Designing a minibinder for a DUF218 domain protein

How can a small helical protein hold on to a surface that mixes greasy side chains, exposed backbone and charged groups? That is the problem posed by this site on the DUF218 domain-containing protein of Tetragenococcus koreensis, where several helices lie beside a glycine-rich loop. All structures and binding effects described here are predicted by computation, and none has been measured.

The target sequence is: MKEQAIIVLGYPVKSLEHLLQRRLQLAQKDAEKNQINCIIVSGKGREGINEAEYMANWLVANGYEGQIIKERDSWDTIENLRFCNEICIKNYISSVKIITSWFHLSRVNLLAEHLLNVPFSLLGAPGGSVELLKEEYEVIKTLQKEIEEDKL

The starting binder is: GEAEMQASFQAISEALEAAPEPDPAGLMRSLRAVKKEFSGGDTTMITDALDLLDNIGKIPRANQ

Here is the predicted structure of the unmutated complex.
């Protein structure tokens, strides 16, 4: 295993494009700062635009010159991480830095602990609202219960 | 009352959306201030948001 990659988690392109772009801006900045030459963009999306395709196009248009791997089939965060884990195995990626919105970090941390076979760390992009924080807390409560009941 | 609390949530959300970097500590201070000001009302949304922020604060961060 020879390589570190960034994973950028997708988000609704039409309704929440500004938050998705903040994730991508952070990923580009971090890749440049740390000389990371592989970014995995992950998500299919439900709004008629494939999130991984959007993200890959955004990175190219904004000057990223490293490898981009598109995980374009996942419908939710669990599938994002499962399919990205398979990509890491296939591509000999030995560790990952996962980029999402900062208010998602707790749920992504919990899921990544269960779903990834490589070491990971997290970065949170800015943005959000009080309503998004409340909604995220409700999802985490349900997820924690499912994990305690071994339903993940 | 309820309308004033909702206006406070809107103001906090606008600041959060505009911030160039995450500031969980600042957000917690703002939410606690709203909770104190409106303690006679239903503050469940505030308590849920504060619980999320506490969970986020417990996550180890990557070295950058």
């Amino acid at each position: 295993m020879k390589e570190q990659a960034i994973i950028v988690l997708g988000y609704p392109v039409k309704s929440l494009e500004h938050l998705l772009q903040r994730r991508l801006q952070l990923a580009q900045k971090d890749a440049e700062k740390n000389q990371i030459n592989c970014i995995i963009v992950s998500g299919k999306g439900r709004e008629g635009i494939n999130e991984a395709e959007y993200m890959a196009n955004w990175l190219v248009a904004n000057g990223y010159e490293g490898q981009i791997i598109k995980e374009r089939d996942s419908w939710d965060t669990i599938e994002n991480l499962r399919f990205c884990n398979e990509i890491c195995i296939k591509n000999y990626i030995s560790s990952v830095k996962i980029i999402t919105s900062w208010f998602h970090l707790s749920r992504v941390n919990l899921l990544a602990e269960h779903l990834l076979n490589v070491p990971f760390s997290l970065l949170g992009a800015p943005g959000g609202s009080v309503e998004l924080l409340k909604e995220e807390y409700e999802v985490i409560k349900t997820l924690q219960k499912e994990i305690e009941e071994d339903k993940l | 009352g309820e309308a004033e609390m909702q206006a406070s949530f809107q103001a906090i959300s606008e600041a959060l959306e505009a911030a160039p970097e995450p500031d969980p500590a600042g957000l917690m201070r703002s939410l606690r201030a709203v909770k104190k000001e409106f303690s006679g009302g239903d503050t469940t949304m505030i308590t849920d948001a504060l619980d999320l922020l506490d969970n986020i604060g417990k996550i180890p961060r990557a070295n950058q």

The binder's first helix lies along target Gly128 to Val130, the following loop and second helix meet target Trp102, and the third helix runs past target Tyr137, Leu133 and Leu105. Each variant is compared with the parent, the best design so far, and its substitutions carry forward only if it becomes the new parent.

What happens on changing proline 20 to valine in the binder's loop? The substitution is predicted to be very harmful. The proline only grazes target Pro126, yet the variant has no reliable bound pose. Proline restricts the backbone, so its contribution may be the shape of the loop.

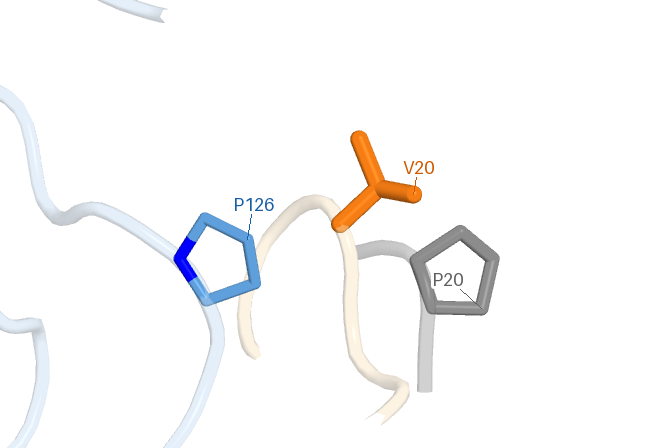
Proline 20 to valine near target Pro126, with the old side chain gray, the new one orange and the target blue. The close-ups each come from a single predicted structure, whose polar contacts are dashed; some don't hold up in repeat predictions, and the text doesn't count them.

Does changing glutamate 17 to asparagine in the first helix matter? It is predicted to be harmless, with no gain. Both residues hydrogen-bond to target His18 and the Gly128 backbone, and to target Arg22 through their own backbone, so the negative charge seems dispensable.

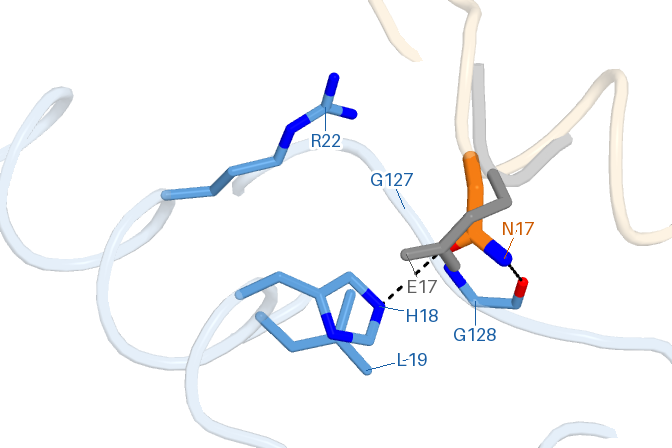
Glutamate 17 to asparagine, with target His18, Arg22 and Gly128.

How does isoleucine 59 to threonine fare in the third helix? It scores far below the parent. Isoleucine rests against target Leu105, Ser106 and Asn109, whereas the threonine variant cannot be placed with confidence. A smaller, more polar side chain probably covers this patch poorly.

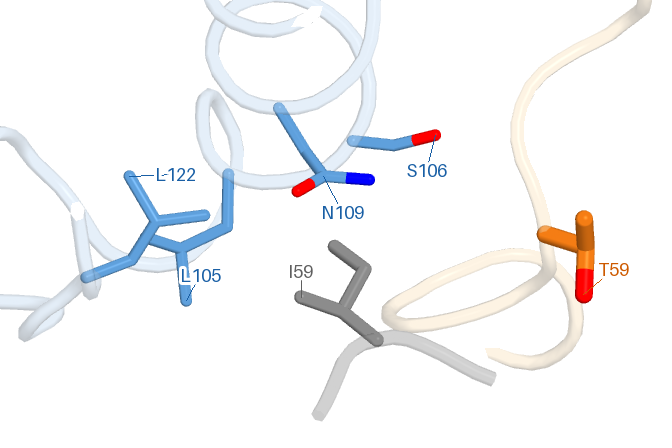
Isoleucine 59 to threonine, overlaid on the parent's pose, with target Leu105, Ser106 and Asn109.

What about isoleucine 12 to tyrosine in the first helix, with leucine 53 to valine in the third? The pair is predicted to weaken binding greatly. The original residues touch target Val130 and Trp102, respectively, and no convincing complex emerges after the change. Tyrosine may be too bulky, but this variant cannot separate the two effects.

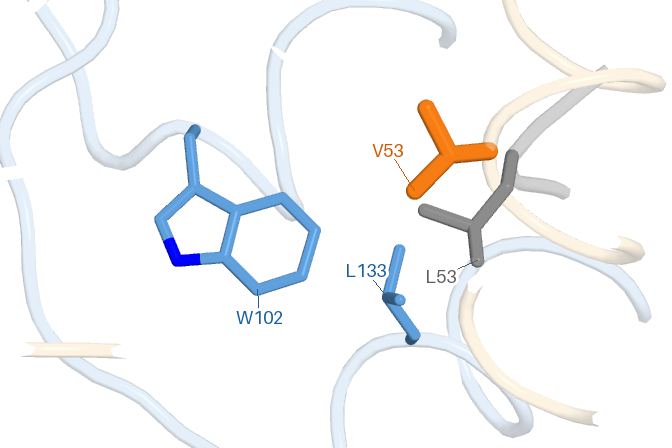
Leucine 53 to valine, with target Trp102 and Leu133.

What follows from changing leucine 16 to arginine and glutamate 21 to arginine? The predicted effect is strongly negative. Binder Leu16 lies against target Gly128 and Ser129, while Glu21 in the binder's loop just brushes target Pro126. The variant has no dependable pose. Burying a charge at position 16 could be costly, though either substitution may be responsible.

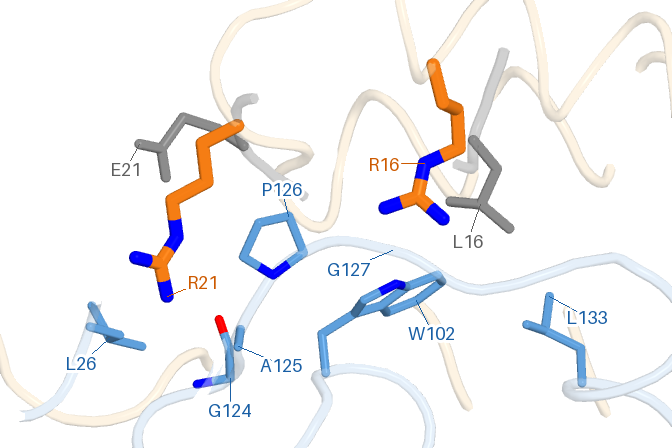
Leucine 16 to arginine and glutamate 21 to arginine, overlaid on the parent's pose, with target Trp102, Pro126 and Leu133.

How does glutamate 17 to aspartate combine with proline 22 to valine? Together they are predicted to impair binding severely. Aspartate trades glutamate's hydrogen bonds for a bond to the target Gly127 backbone. In the loop, valine keeps target Trp102 but loses Pro126, and bonds backbone to backbone with target Gly124. The pose shifts, and the third helix loses contact with target Glu136 and Phe103, suggesting a disturbance well beyond the substituted sites.

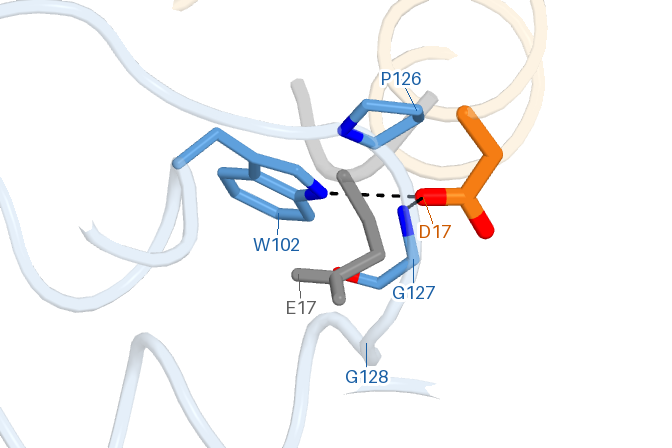
Glutamate 17 to aspartate, with the parent overlaid on the new pose, near target Gly127 and Gly128.

What if leucine 16 to isoleucine accompanies leucine 53 to valine? This variant scores above the parent and replaces it. Binder Ile16 keeps target Gly128 and Ser129 and adds Gly127, while binder Val53 touches target Leu133 as well as Trp102. These branched hydrophobic residues may fit more closely, although neither earns the credit alone. Valine's presence here also suggests that tyrosine was the trouble in the earlier pairing.

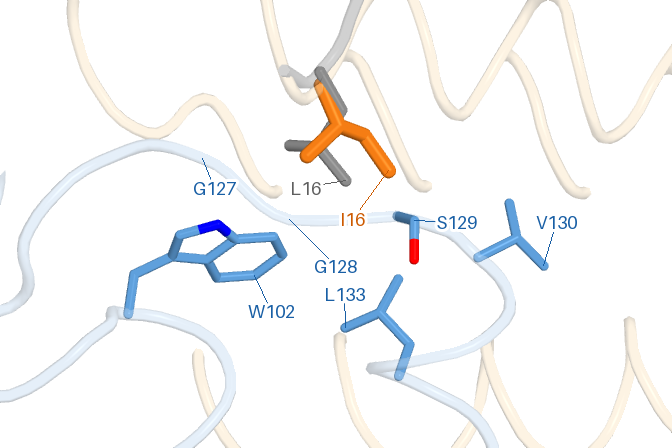
Leucine 16 to isoleucine, with target Gly127, Gly128, Ser129 and Val130.

What does isoleucine 56 to alanine do in the third helix? It is predicted to weaken binding sharply. Isoleucine nestles against target Trp102 and Phe103. Alanine reaches neither ring, and its backbone hydrogen bond to target Ser106 apparently cannot compensate.

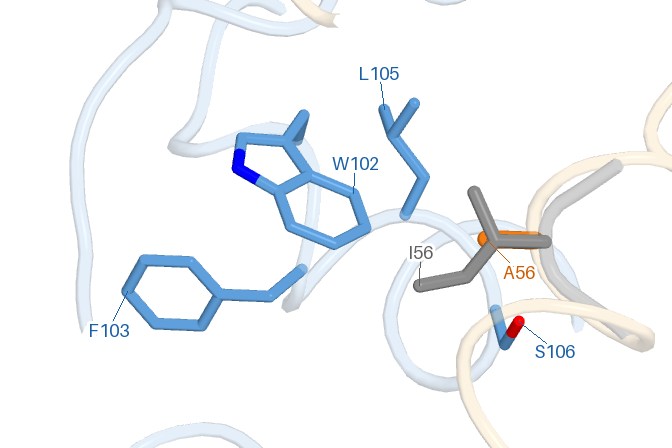
Isoleucine 56 to alanine, with target Trp102, Phe103 and Ser106.

And isoleucine 56 to serine? This too scores far below the parent. Serine touches target Trp102 but not Phe103, and binder Arg61 and Gln64 let go of target Leu105 and Leu123. Both results suggest that this aromatic patch needs a substantial hydrophobic partner.

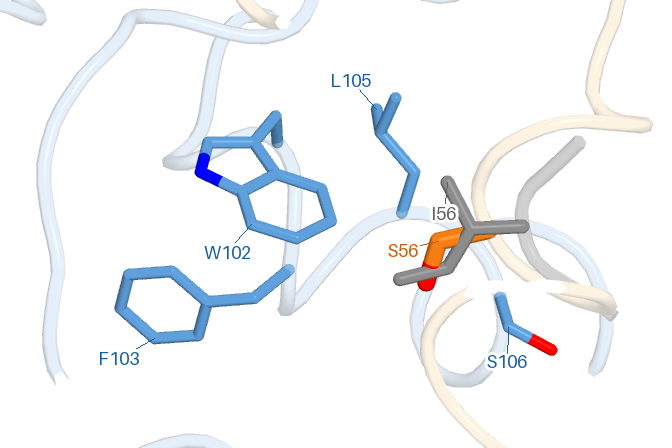
Isoleucine 56 to serine, with target Trp102 and Phe103.

Where does isoleucine 59 to histidine rank? It scores below the parent. Histidine hydrogen-bonds to target Ser106 and Asn109 but gives up Leu105. Binder Arg61 also leaves that leucine, gaining a hydrogen bond to target Asn109 and a salt bridge to target Glu113, while the binder's tail loses hydrogen bonds to target Leu122 and Lys33. As with threonine, polarity seems a poor exchange for hydrophobic cover.

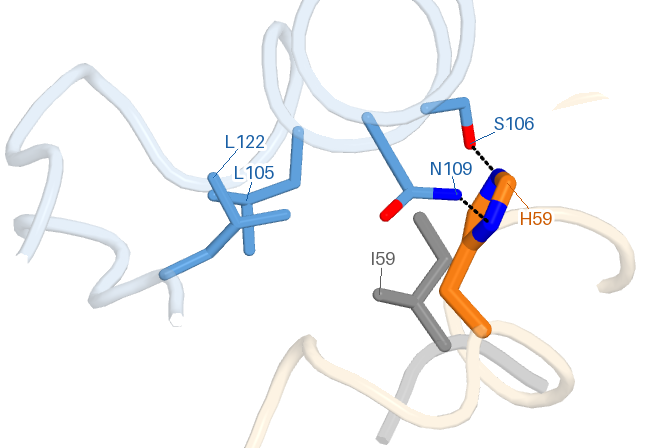
Isoleucine 59 to histidine, with target Leu105, Ser106 and Asn109.

Does phenylalanine 9 to leucine in the first helix make a difference? It is predicted to improve binding, and the variant becomes the parent. Either side chain only skims target Val130, so the contacts do not explain the gain.

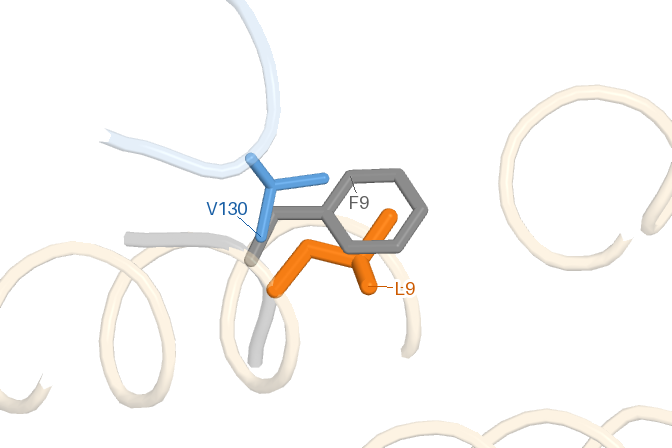
Phenylalanine 9 to leucine, with target Val130.

What comes of proline 60 to methionine, late in the third helix? The predicted effect is positive, giving a new parent. Proline has no lasting contact, whereas methionine reaches target Leu105. Binder Asn63 also settles against target Ser121 and Leu122, hydrogen-bonding to the latter's backbone. Both the added hydrophobic contact and the removal of proline from a helix may contribute.

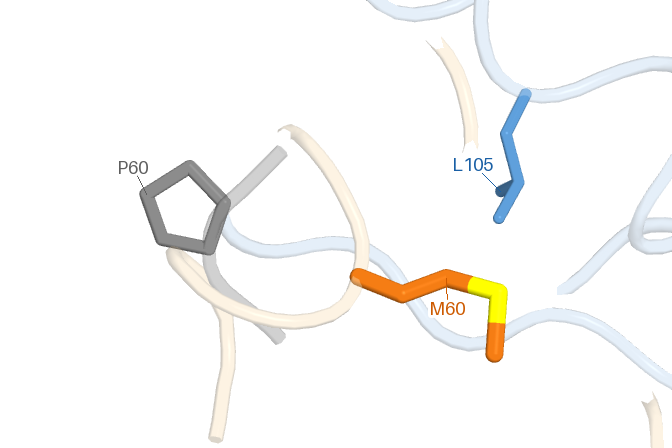
Proline 60 to methionine, with the parent overlaid on the new pose, near target Leu105.

How about asparagine 55 to histidine in the same helix? It scores about level with the parent, which stays. Both residues hydrogen-bond to target Ser106, and the ring's extra contact with that serine brings no evident benefit.

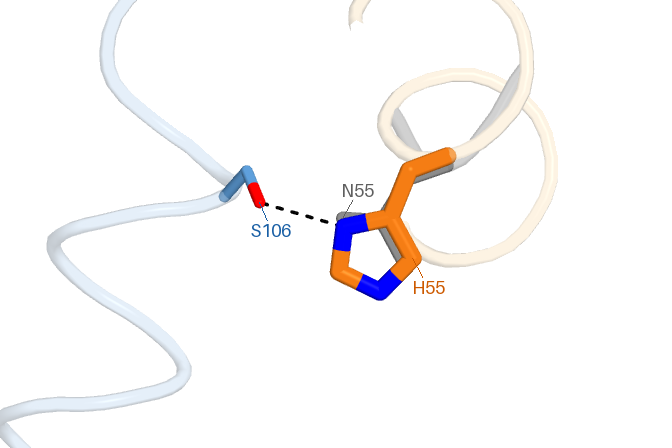
Asparagine 55 to histidine, with target Ser106.

What is the effect of methionine 45 to aspartate, earlier in that helix? It is predicted to be neutral. Methionine touches target Val130 and Lys134, while aspartate leaves the valine and forms a salt bridge with the lysine. The charge pair may offset the lost hydrophobic contact.

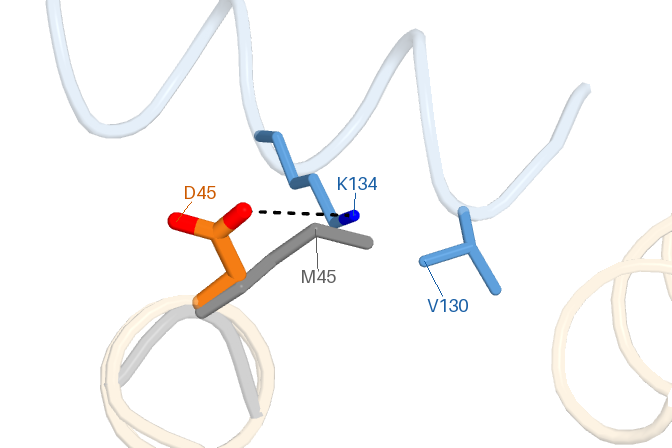
Methionine 45 to aspartate, with target Val130 and Lys134.

How does the loop respond to proline 22 to lysine? The substitution is predicted to be highly harmful. Proline sits against target Trp102 and Pro126, but lysine finds no stable partner, and binder Ile56 loses target Leu105. A flexible, charged chain is probably a poor stand-in for a compact ring.

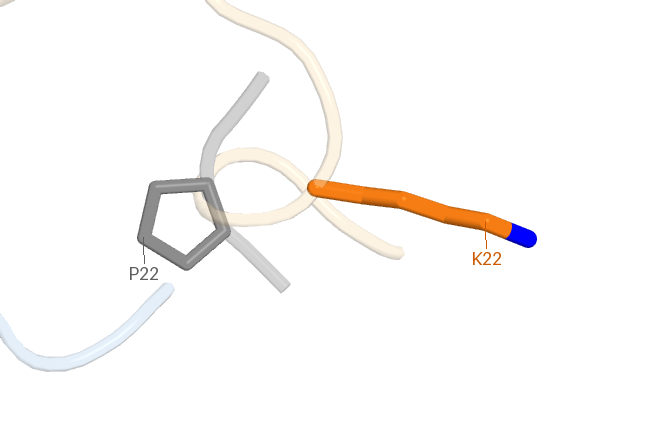
Proline 22 to lysine, with the parent overlaid on the new pose.

What of serine 13 to tyrosine in the first helix, together with proline 22 to methionine? The predicted effect is large and negative. Tyrosine spreads over target Ser129, Val130 and Leu133 but lacks serine's hydrogen bond to the Val130 backbone. Methionine retains target Trp102 without Pro126. Binder Ile12 and Ile16 also lose contacts along target Gly128 to Val130. The tyrosine may crowd the helix away, but the blame cannot be divided.

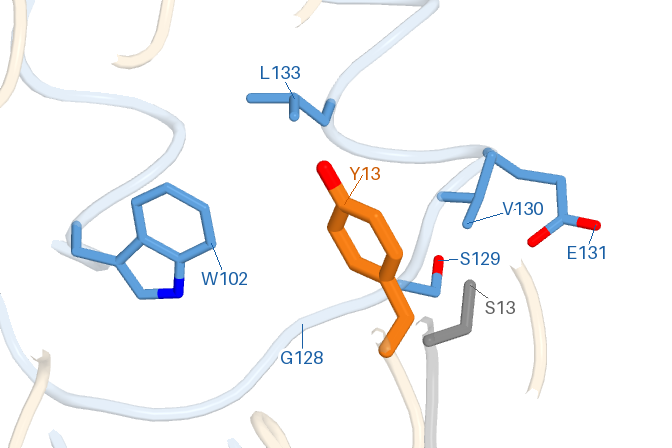
Serine 13 to tyrosine, with target Ser129, Val130 and Leu133.

Does proline 24 to leucine in the second helix change anything? Predicted binding stays about the same. Leucine leans on target Trp102, which proline scarcely reaches, but binder Met45 loses target Val130, and the two effects may cancel.

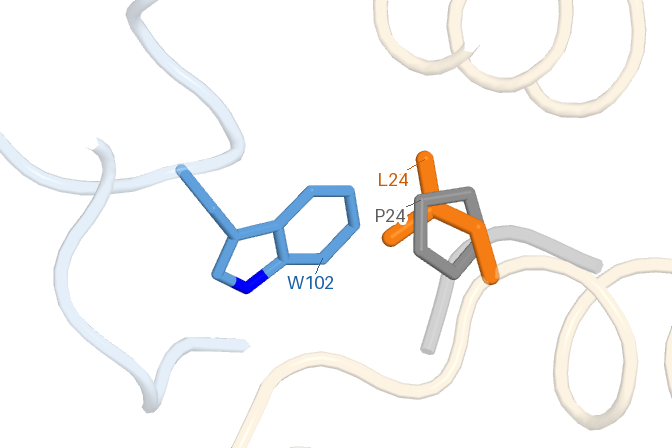
Proline 24 to leucine, with target Trp102.

How does aspartate 48 to methionine fare in the third helix? It is predicted to be harmless but no better. Aspartate touches and hydrogen-bonds to target Tyr137. Methionine keeps the contact without the bond and adds target Lys134, while binder Leu52 slips off the tyrosine. This looks like an even trade.

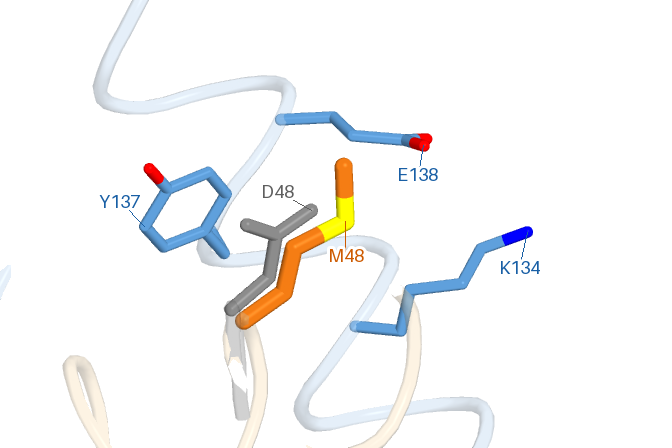
Aspartate 48 to methionine, with target Lys134, Tyr137 and Glu138.

And the neighboring alanine 49 to valine? It is predicted to strengthen binding and is carried forward. In the parent, alanine has no persistent contact, whereas valine meets target Leu133 and Lys134, plausibly filling a small gap. Binder Ile16 also gains target Val130, and binder Pro24 closes on target Trp102.

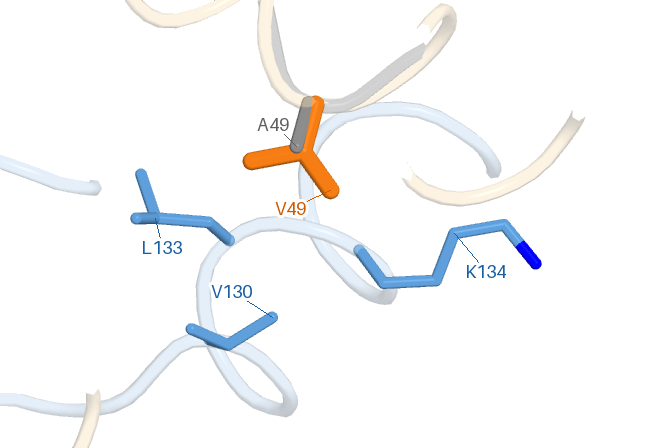
Alanine 49 to valine, with target Val130, Leu133 and Lys134.

This variant is the best overall, scoring far above the start with a confidently predicted interface. It combines phenylalanine 9 to leucine, leucine 16 to isoleucine, alanine 49 to valine, leucine 53 to valine and proline 60 to methionine.

Its sequence is: GEAEMQASLQAISEAIEAAPEPDPAGLMRSLRAVKKEFSGGDTTMITDVLDLVDNIGKIMRANQ

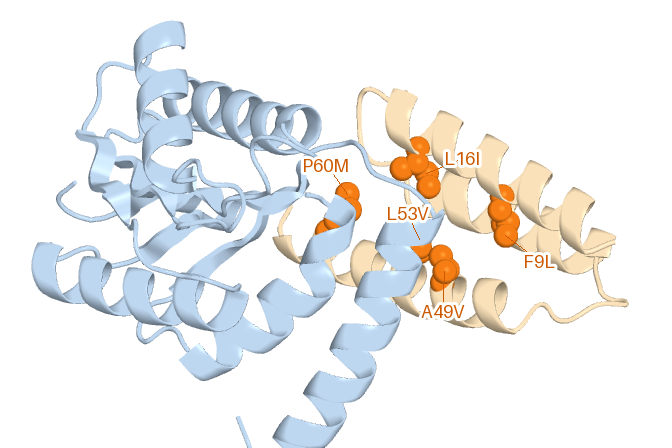
The final complex, with the target pale blue, the binder pale orange and side chains that differ from the start as orange spheres.

What, then, does this target want? The predictions favor a hydrophobic face on the binder's third helix: Ile56 against target Trp102 and Phe103, Ile59 and Met60 over target Leu105, and Val49, Leu52 and Val53 around target Leu133. On the first helix, they favor leucine at position 9 and the aliphatic Ile12 and Ile16 along target Gly128 to Val130, with binder Ser13 and Glu17 hydrogen-bonding to the target backbone. Asparagine serves about as well at position 17, and binder positions 24, 45, 48 and 55 each tolerate the alternative tried.

The predictions also favor keeping the binder's loop prolines, Pro20 and Pro22, beside target Pro126. They argue against small side chains at binder position 56 and polar ones at 59, even where new hydrogen bonds form. Tyrosine at 12 or 13, arginine at 16 or 21 and aspartate at 17 deserve caution too, although the evidence against them comes only from paired substitutions.